# Mutating a nanobody against a Caudoviricetes tail terminator

The target is the tail terminator from Caudoviricetes: MSDPYAELVSYLHEAGQVVYTELPHDAPLHRLPCIDLQPAGPDVRLGGLNALGGDLVSIDVDLYVPVAYWQAGKAAEHARALRHHLSRFRIQSMCVVDVTRPKKLPDRNEHIRRLGMTATLAVMA

The starting nanobody, numbered sequentially: DVQLQASGGGSVQAGGSLRLSCVASQNISSNDATGWYRQVPGSQRERVALIMGDWINYAGSVEGRFTISRDNAKNSIYLQMNNLKPEDSAVYYCRAFLYNDYWGQGTQVTVSS

Co-folded model of the target and the binder:
């Protein structure tokens, strides 16, 4: 059974993104822009017995950027491109079926800004 | 079907410069992830530079020496390679992440000491 987090990390890494699933305390400032992947609620059963079953897995995709990057308008462009890239993810066992419009998330500190989106994957059993 | 045509390779002395070009047969959006990879015989292709929107990523070995850019009006991506070293010798491939994963045919770069 393929792990949707591992597969998504690999896909984003191939596109040059810096990706975390457990964001380090002090790493964000010197590794920005970066992406943090987190679970977005419980998995939902997909399909019936005749459809071989599967799950809808939702993953929060949070883009962390420096304030200067944000103020230059680069974060919005990056998030739109990231959404576009995510929407094309597909492999034999899973694919992205939806990616929400990026939205500003609450500030963590004065140096960092965040844009969040949620990718929903159809994952086969 | 999308075709990517890479050009601009050649032979150069160490310290020299080359500019690679890759032209797509169909429009490439600024949101599409695109870039350059390289391969020496017997090794896997390695990422050199990628651009996606305003985000740019370089391999550590080329950072500060290579510059990727894009001209959407010409459906082209470029790699400016400065201060070339013998270890930069490879076949360079352009790549575009579209509905399918497309690669150019490659262009040879040879850097002599």
């Amino acid at each position: 059974m393929s792990d949707p987090y591992a597969e998504l990390v690999s896909y984003l890494h191939e596109a040059g993104q810096v990706v975390y699933t457990e964001l380090p305390h002090d790493a964000p400032l010197h590794r920005l822009p970066c992406i943090d992947l987190q679970p977005a609620g419980p998995d939902v059963r997909l399909g019936g017995l005749n459809a071989l079953g599967g799950d809808l897995v939702s993953i929060d995709v949070d883009l962390y950027v420096p304030v200067a990057y944000w103020q230059a308008g680069k974060a919005a462009e990056h998030a739109r491109a990231l959404r576009h890239h995510l929407s094309r993810f597909r492999i034999q066992s899973m694919c992205v079926v939806d990616v929400t419009r990026p939205k500003k998330l609450p500030d963590r500190n004065e140096h960092i800004r965040r844009l969040g989106m949620t990718a929903t994957l159809a994952v086969m059993a | 079907d999308v075709q990517l045509q890479a050009s601009g390779g050649g032979s150069v002395q160490a310290g020299g410069s080359l500019r690679l070009s890759c032209v797509a047969s169909q429009n490439i959006s600024s949101n599409d992830a695109t870039g350059w990879y390289r391969q020496v015989p017997g090794s896997q292709r390695e990422r050199v530079a990628l651009i996606m929107g305003d985000w740019i990523n370089y391999a550590g070995s080329v950072e500060g020496r290579f510059t990727i850019s894009r001209d959407n009006a010409k459906n082209s991506i470029y790699l400016q390679m400065n201060n070339l070293k013998p270890e930069d010798s490879a076949v360079y491939y352009c790549r575009a992440f579209l509905y399918n994963d497309y690669w150019g045919q490659g262009t040879q770069v040879t850097v002599s000491s």

All structures and binding effects here are model predictions, and experiments might show otherwise.

## Asn31Thr/Phe97Leu

Asn31Thr/Phe97Leu is likely a setback for binding. In the starting binder, CDR1 residue Asn31 rests against the target's Ala81 and His84. Phe97, in CDR3, lies against target Glu14 and His85 and hydrogen-bonds to Arg88 through its backbone. The mutant cannot be placed reliably. Leucine may cover less surface than the ring, but either mutation could be responsible.

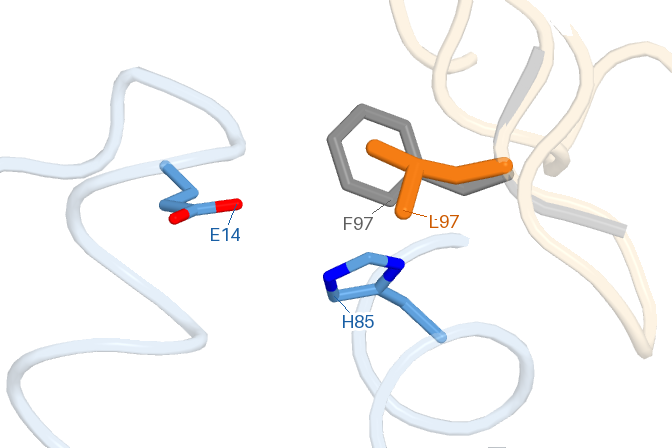
Phe97Leu, overlaid on the earlier pose near Glu14 and His85, with the old side chain gray, the new one orange and target residues blue. Here and below, any dashes link polar atoms that lie close in one sampled model; the text goes by what most predictions agree on, which may be fewer bonds.

## Asn31Glu

All told, the Asn31Glu variant is predicted to bind more strongly. The glutamate keeps the contact with target His84 but leaves Ala81. Elsewhere, binder Trp55 gains a hydrogen bond to target His78, Phe97 reaches Ala15, and Tyr99 reaches Arg90. The benefit may come from this broader settling, as the local contacts do not explain it. This mutant becomes the template, the best design so far and the basis for further mutations.

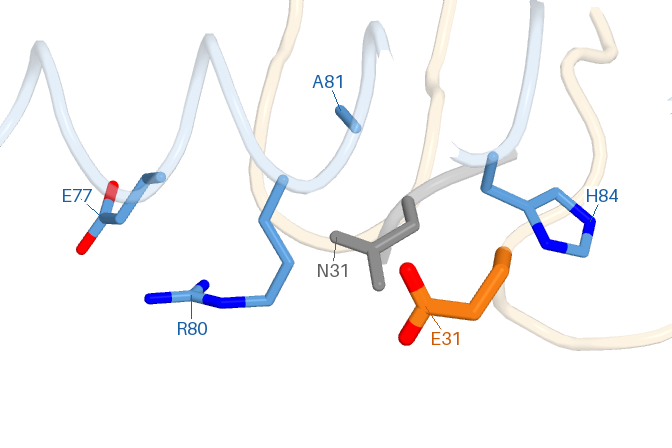
Asn31Glu with target Glu77, Arg80, Ala81 and His84.

## Leu98Tyr/Tyr99Ala

Consider Leu98Tyr/Tyr99Ala, both in CDR3. Relative to the template, predicted affinity is lowered. Binder position 98 only grazes target Arg88 with either side chain. Tyr99, however, hydrogen-bonds to Arg88 and lies against both Arg88 and Arg90, whereas alanine just brushes Arg90. Aromatic rings pair well with arginine's flat charged group, so losing this one is the likelier cause.

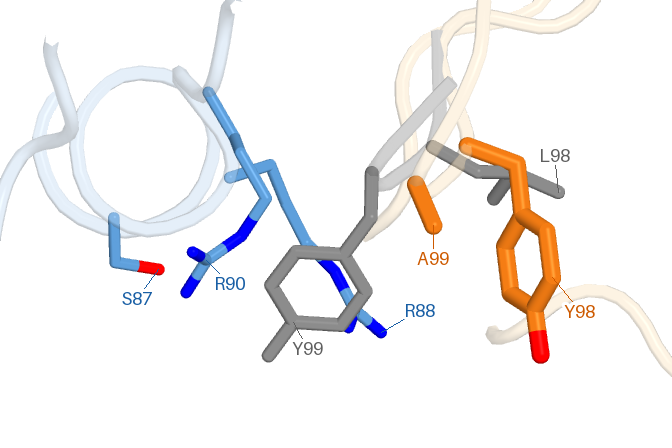
Leu98Tyr/Tyr99Ala with target Ser87, Arg88 and Arg90.

## Trp55Thr

For Trp55Thr, the prediction is greatly weakened binding. The template's CDR2 tryptophan leans on target Gln17 and His78 and hydrogen-bonds to the latter. With threonine, no dependable binding mode emerges. A short, branched side chain probably cannot span the surface that the indole covers.

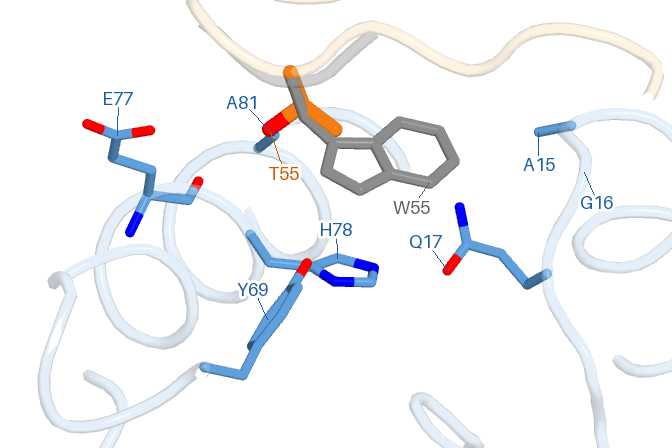
Trp55Thr, overlaid on the earlier pose near target Gln17 and His78.

## Asn57His/Phe97Asn

The Asn57His/Phe97Asn mutant should bind far less avidly than the template, according to the model. Binder Asn57, in CDR2, only skims target Gly16, while Phe97 covers Glu14, Ala15 and His85. The mutant's position on the target is uncertain. Replacing the well-packed ring with a small amide seems the greater disturbance, though the mutations are not separated.

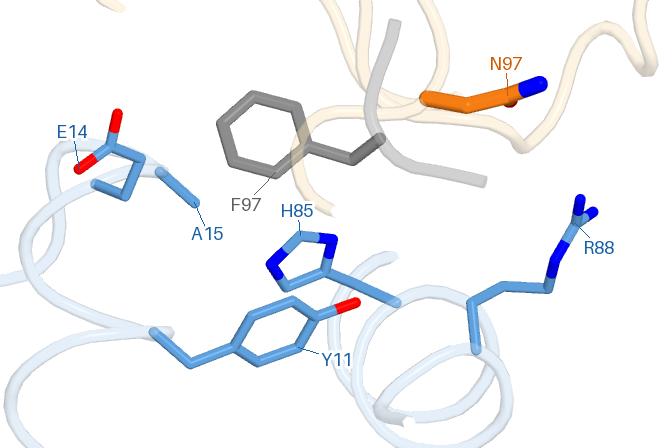
Phe97Asn with target Tyr11, Glu14, Ala15, His85 and Arg88.

## Leu50Ile/Arg95Ser

It would seem that Leu50Ile/Arg95Ser leaves predicted affinity much lower. Binder Leu50, in CDR2, sits against target Ala15, and Arg95, in CDR3, forms a salt bridge with Glu14. Serine cannot supply that charge, and isoleucine branches closer to the backbone than leucine. Either might explain why no convincing complex is found.

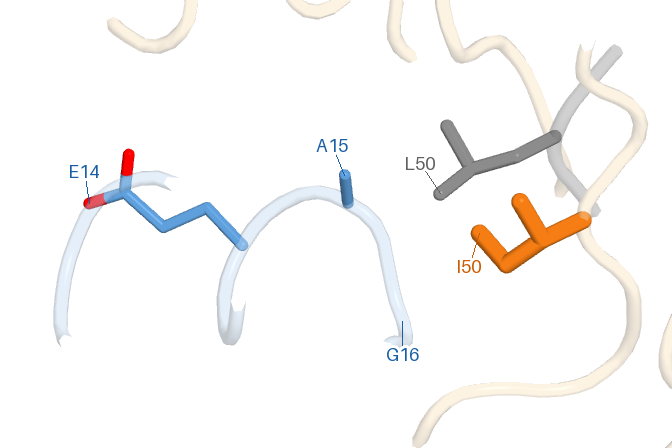
Leu50Ile with target Glu14, Ala15 and Gly16.

## Met52Tyr/Tyr99Asp

Met52Tyr/Tyr99Asp is likely a major setback for binding, and its placement is unresolved. Binder Met52, in CDR2, nestles against the target helix at Ala81 and His85, where a rigid ring may fit poorly. Aspartate at binder position 99 complements the charge of target Arg88 and Arg90 but gives up tyrosine's broad face. The pair's effects cannot be told apart.

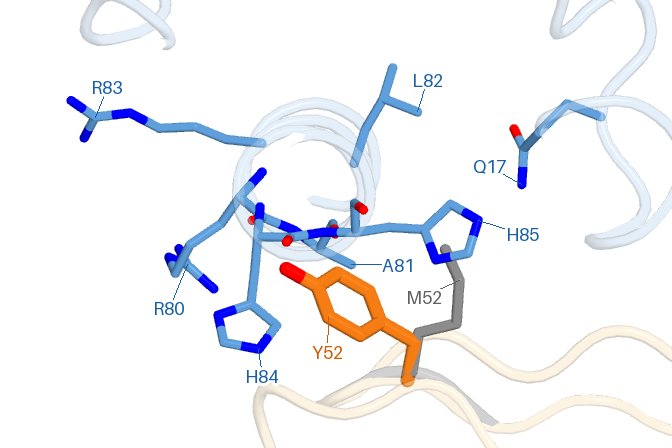
Met52Tyr, overlaid on the earlier pose near target Gln17, Ala81, Leu82 and His85.

## Asp32Met/Asp54Trp

All told, the Asp32Met/Asp54Trp variant is predicted to bind far more weakly, with no trustworthy arrangement on the target. Binder Asp32, in CDR1, hydrogen-bonds to target His84 and forms a salt bridge with Arg88, and methionine replaces neither interaction. Asp54, in CDR2, sits against the like-charged target Glu77. Any relief from removing that charge may be outweighed by the loss of Asp32 or by tryptophan's bulk.

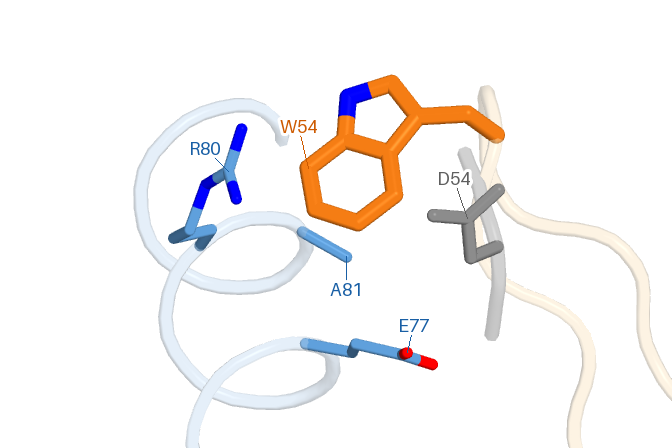
Asp54Trp with target Glu77, Arg80 and Ala81.

## Leu50Ala/Asp54Tyr

Consider Leu50Ala/Asp54Tyr. Predicted affinity is raised far above the template's. Binder Ala50 still touches target Ala15, and Tyr54 lies against Glu77 without aspartate's repulsion. Binder Glu31 now reaches target Arg80, Met52 reaches Gln17, and framework Arg47 hydrogen-bonds to the His13 backbone. In exchange, binder Trp55 loses its Gln17 contact and His78 hydrogen bond, and Tyr99 no longer lies against Arg88.

Less bulk and less repulsion may together let the binder seat better, but neither mutation can be credited alone. Both enter the new template.

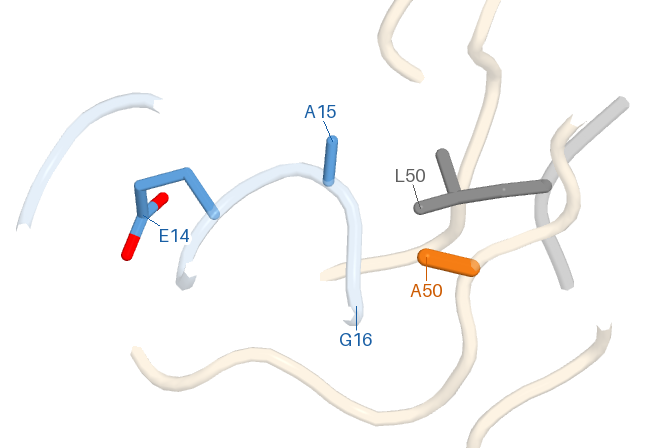
Leu50Ala with target Glu14, Ala15 and Gly16.

## Tyr54Phe

For Tyr54Phe, the prediction is essentially unchanged binding. Either binder ring rests against target Glu77, suggesting that the hydroxyl contributes little. The template keeps tyrosine.

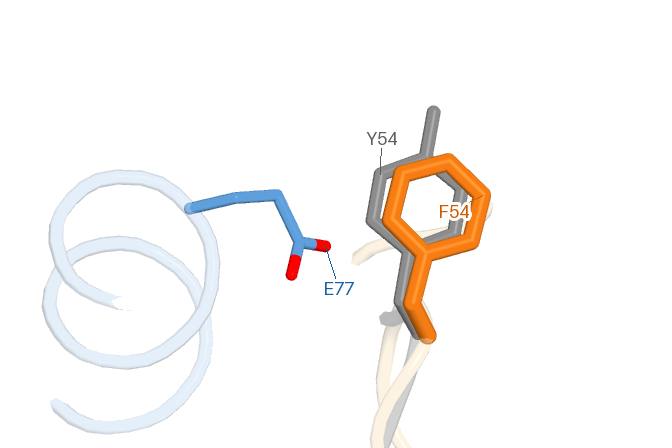
Tyr54Phe with target Glu77.

## Ala50Leu/Phe97Lys

The Ala50Leu/Phe97Lys mutant is expected to bind far less avidly than the template, and it cannot be docked with confidence. Binder Phe97 now contacts target Tyr11, Glu14, Ala15 and His85, with a backbone hydrogen bond to Arg88. Lysine could in principle pair with Glu14 but lacks a flat hydrophobic face. Leucine at position 50 was compatible with earlier complexes, which casts more suspicion on the lysine, although the restored bulk beside target Ala15 may also matter.

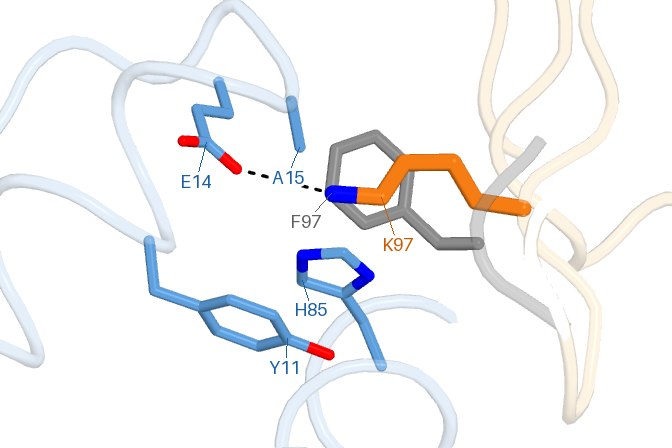
Phe97Lys with target Tyr11, Glu14, Ala15 and His85.

## Asp32Glu/Ala50Ile

It would seem that Asp32Glu/Ala50Ile leaves predicted affinity much lower. Binder Glu32 preserves the hydrogen bond to target His84 and the salt bridge with Arg88, while Ile50 touches Gly16 as well as Ala15. Binder Trp55 gains contact with Gly16 and Gln17, but Met52 loses Gln17, and Phe97 loses Tyr11 and its backbone bond to Arg88. One or both larger side chains may push neighboring residues out of place.

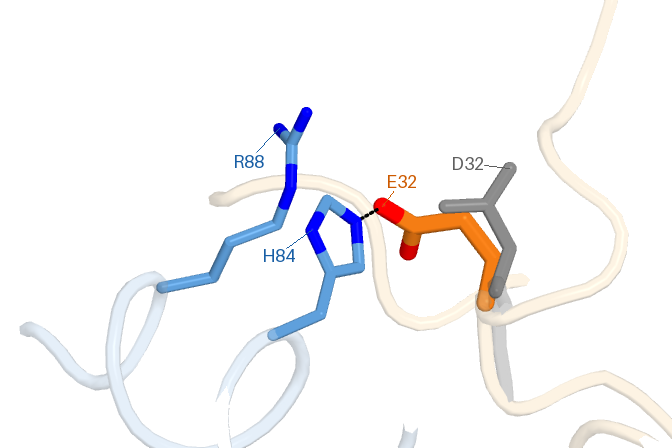
Asp32Glu with target His84 and Arg88.

## Arg95Asp

Arg95Asp is likely a setback for binding. The salt bridge to target Glu14 disappears, and the aspartate finds no lasting partner. Binder Tyr99 and Asn100 also lose their hydrogen bonds to target Arg90, although Met52 gains contact with His78. This single mutation suggests that a positive charge belongs opposite Glu14.

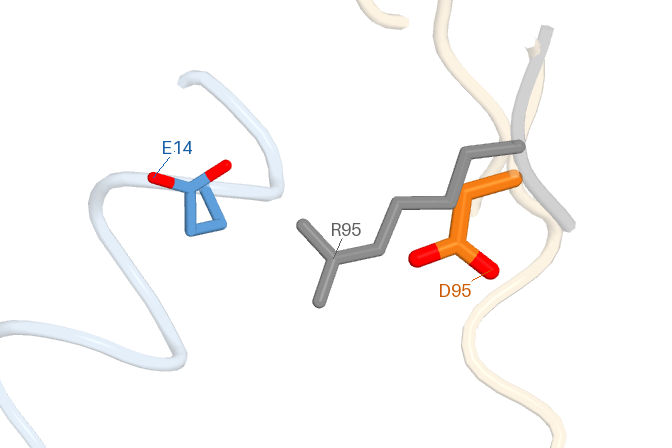
Arg95Asp with target Glu14.

## Asn100Gln

All told, the Asn100Gln variant is predicted to bind about as well as the template, which is retained. The longer CDR3 amide drops asparagine's hydrogen bond to target Arg90. Binder Tyr99 loses its backbone bond to that arginine too, and Glu31 leaves Arg80. These contacts appear dispensable, perhaps because water readily replaces them.

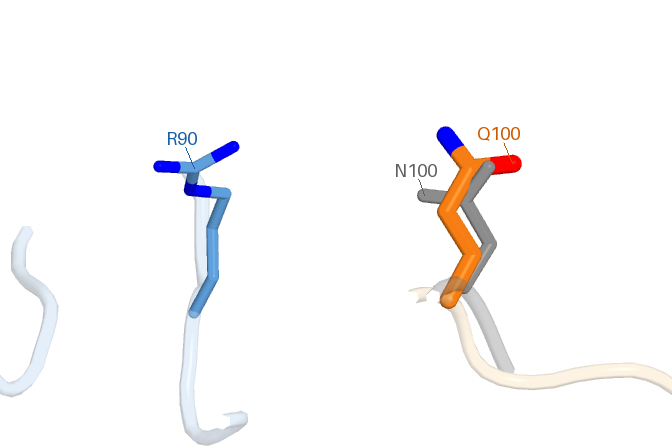
Asn100Gln with target Arg90.

## Gly53Ala/Asn57Arg

Consider Gly53Ala/Asn57Arg, both in CDR2. Predicted affinity is neither appreciably raised nor lowered, so the template stands. Binder Gly53 just grazes target Ala81, whereas alanine meets Glu77. Arg57 trades asparagine's hydrogen bond to the Gly16 backbone for one to the Gln17 backbone and lies along Gly16 and Val18. It also approaches the target's Arg31, and repulsion there may cancel the added contact.

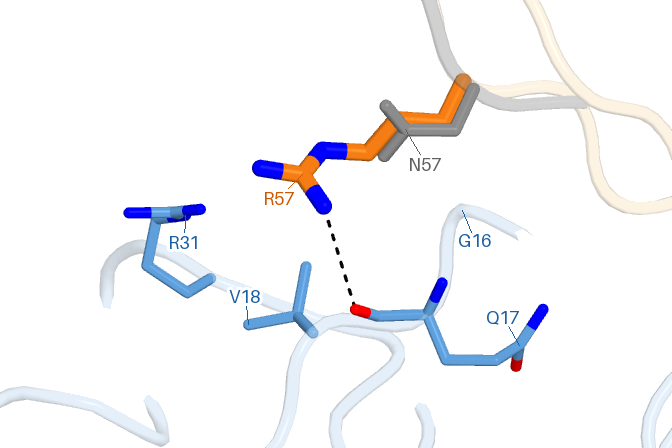
Asn57Arg with target Gly16, Gln17, Val18 and Arg31.

## Met52Ser/Arg95Thr

For Met52Ser/Arg95Thr, the prediction is greatly weakened binding, with no well-defined complex. Binder Met52 fits among target Gln17, Ala81, Leu82 and His85, a space that serine is probably too small and polar to fill. Threonine also forfeits the Arg95 salt bridge to target Glu14. Both losses plausibly contribute.

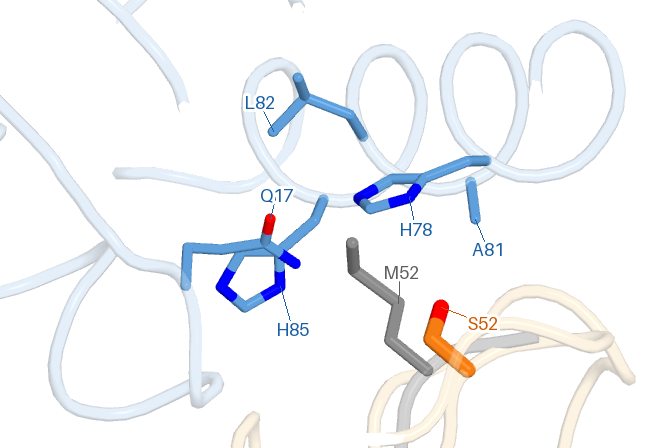
Met52Ser with target Gln17, His78, Ala81, Leu82 and His85.

## What the target asks of a binder

The best design carries Asn31Glu/Leu50Ala/Asp54Tyr and is predicted to bind far more strongly than the starting nanobody, in a confidently modelled complex.

Its sequence is: DVQLQASGGGSVQAGGSLRLSCVASQNISSEDATGWYRQVPGSQRERVAAIMGYWINYAGSVEGRFTISRDNAKNSIYLQMNNLKPEDSAVYYCRAFLYNDYWGQGTQVTVSS

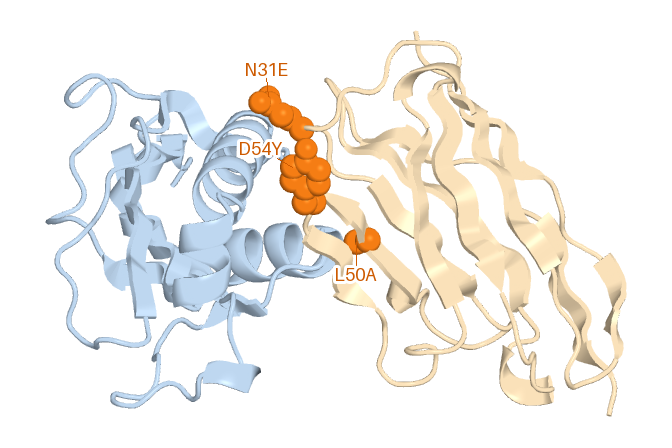
The final complex, with the target pale blue, the binder pale orange and the mutated side chains as orange spheres.

The predictions favor complementary charges on the binder: Arg95 opposite target Glu14, Asp32 opposite His84 and Arg88, and Glu31, which forms a salt bridge with Arg80 in the final model. They also favor broad or flexible nonpolar side chains against the target's helices: Trp55 on His78, Phe97 across Tyr11, Glu14, Ala15 and His85, and Met52 beside Ala81 and Leu82. The evidence is most direct for Glu31, Trp55 and Arg95, each examined alone.

A small residue at binder position 50, facing target Ala15, is favored together with tyrosine or phenylalanine at 54, facing Glu77. Tyr99 appears worth keeping, while positions 53, 57 and 100 tolerate some change. The predictions discourage shrinking Trp55, replacing Phe97 or Met52, enlarging positions 32 and 50 together, and placing acidic side chains opposite the target's Glu14 or Glu77.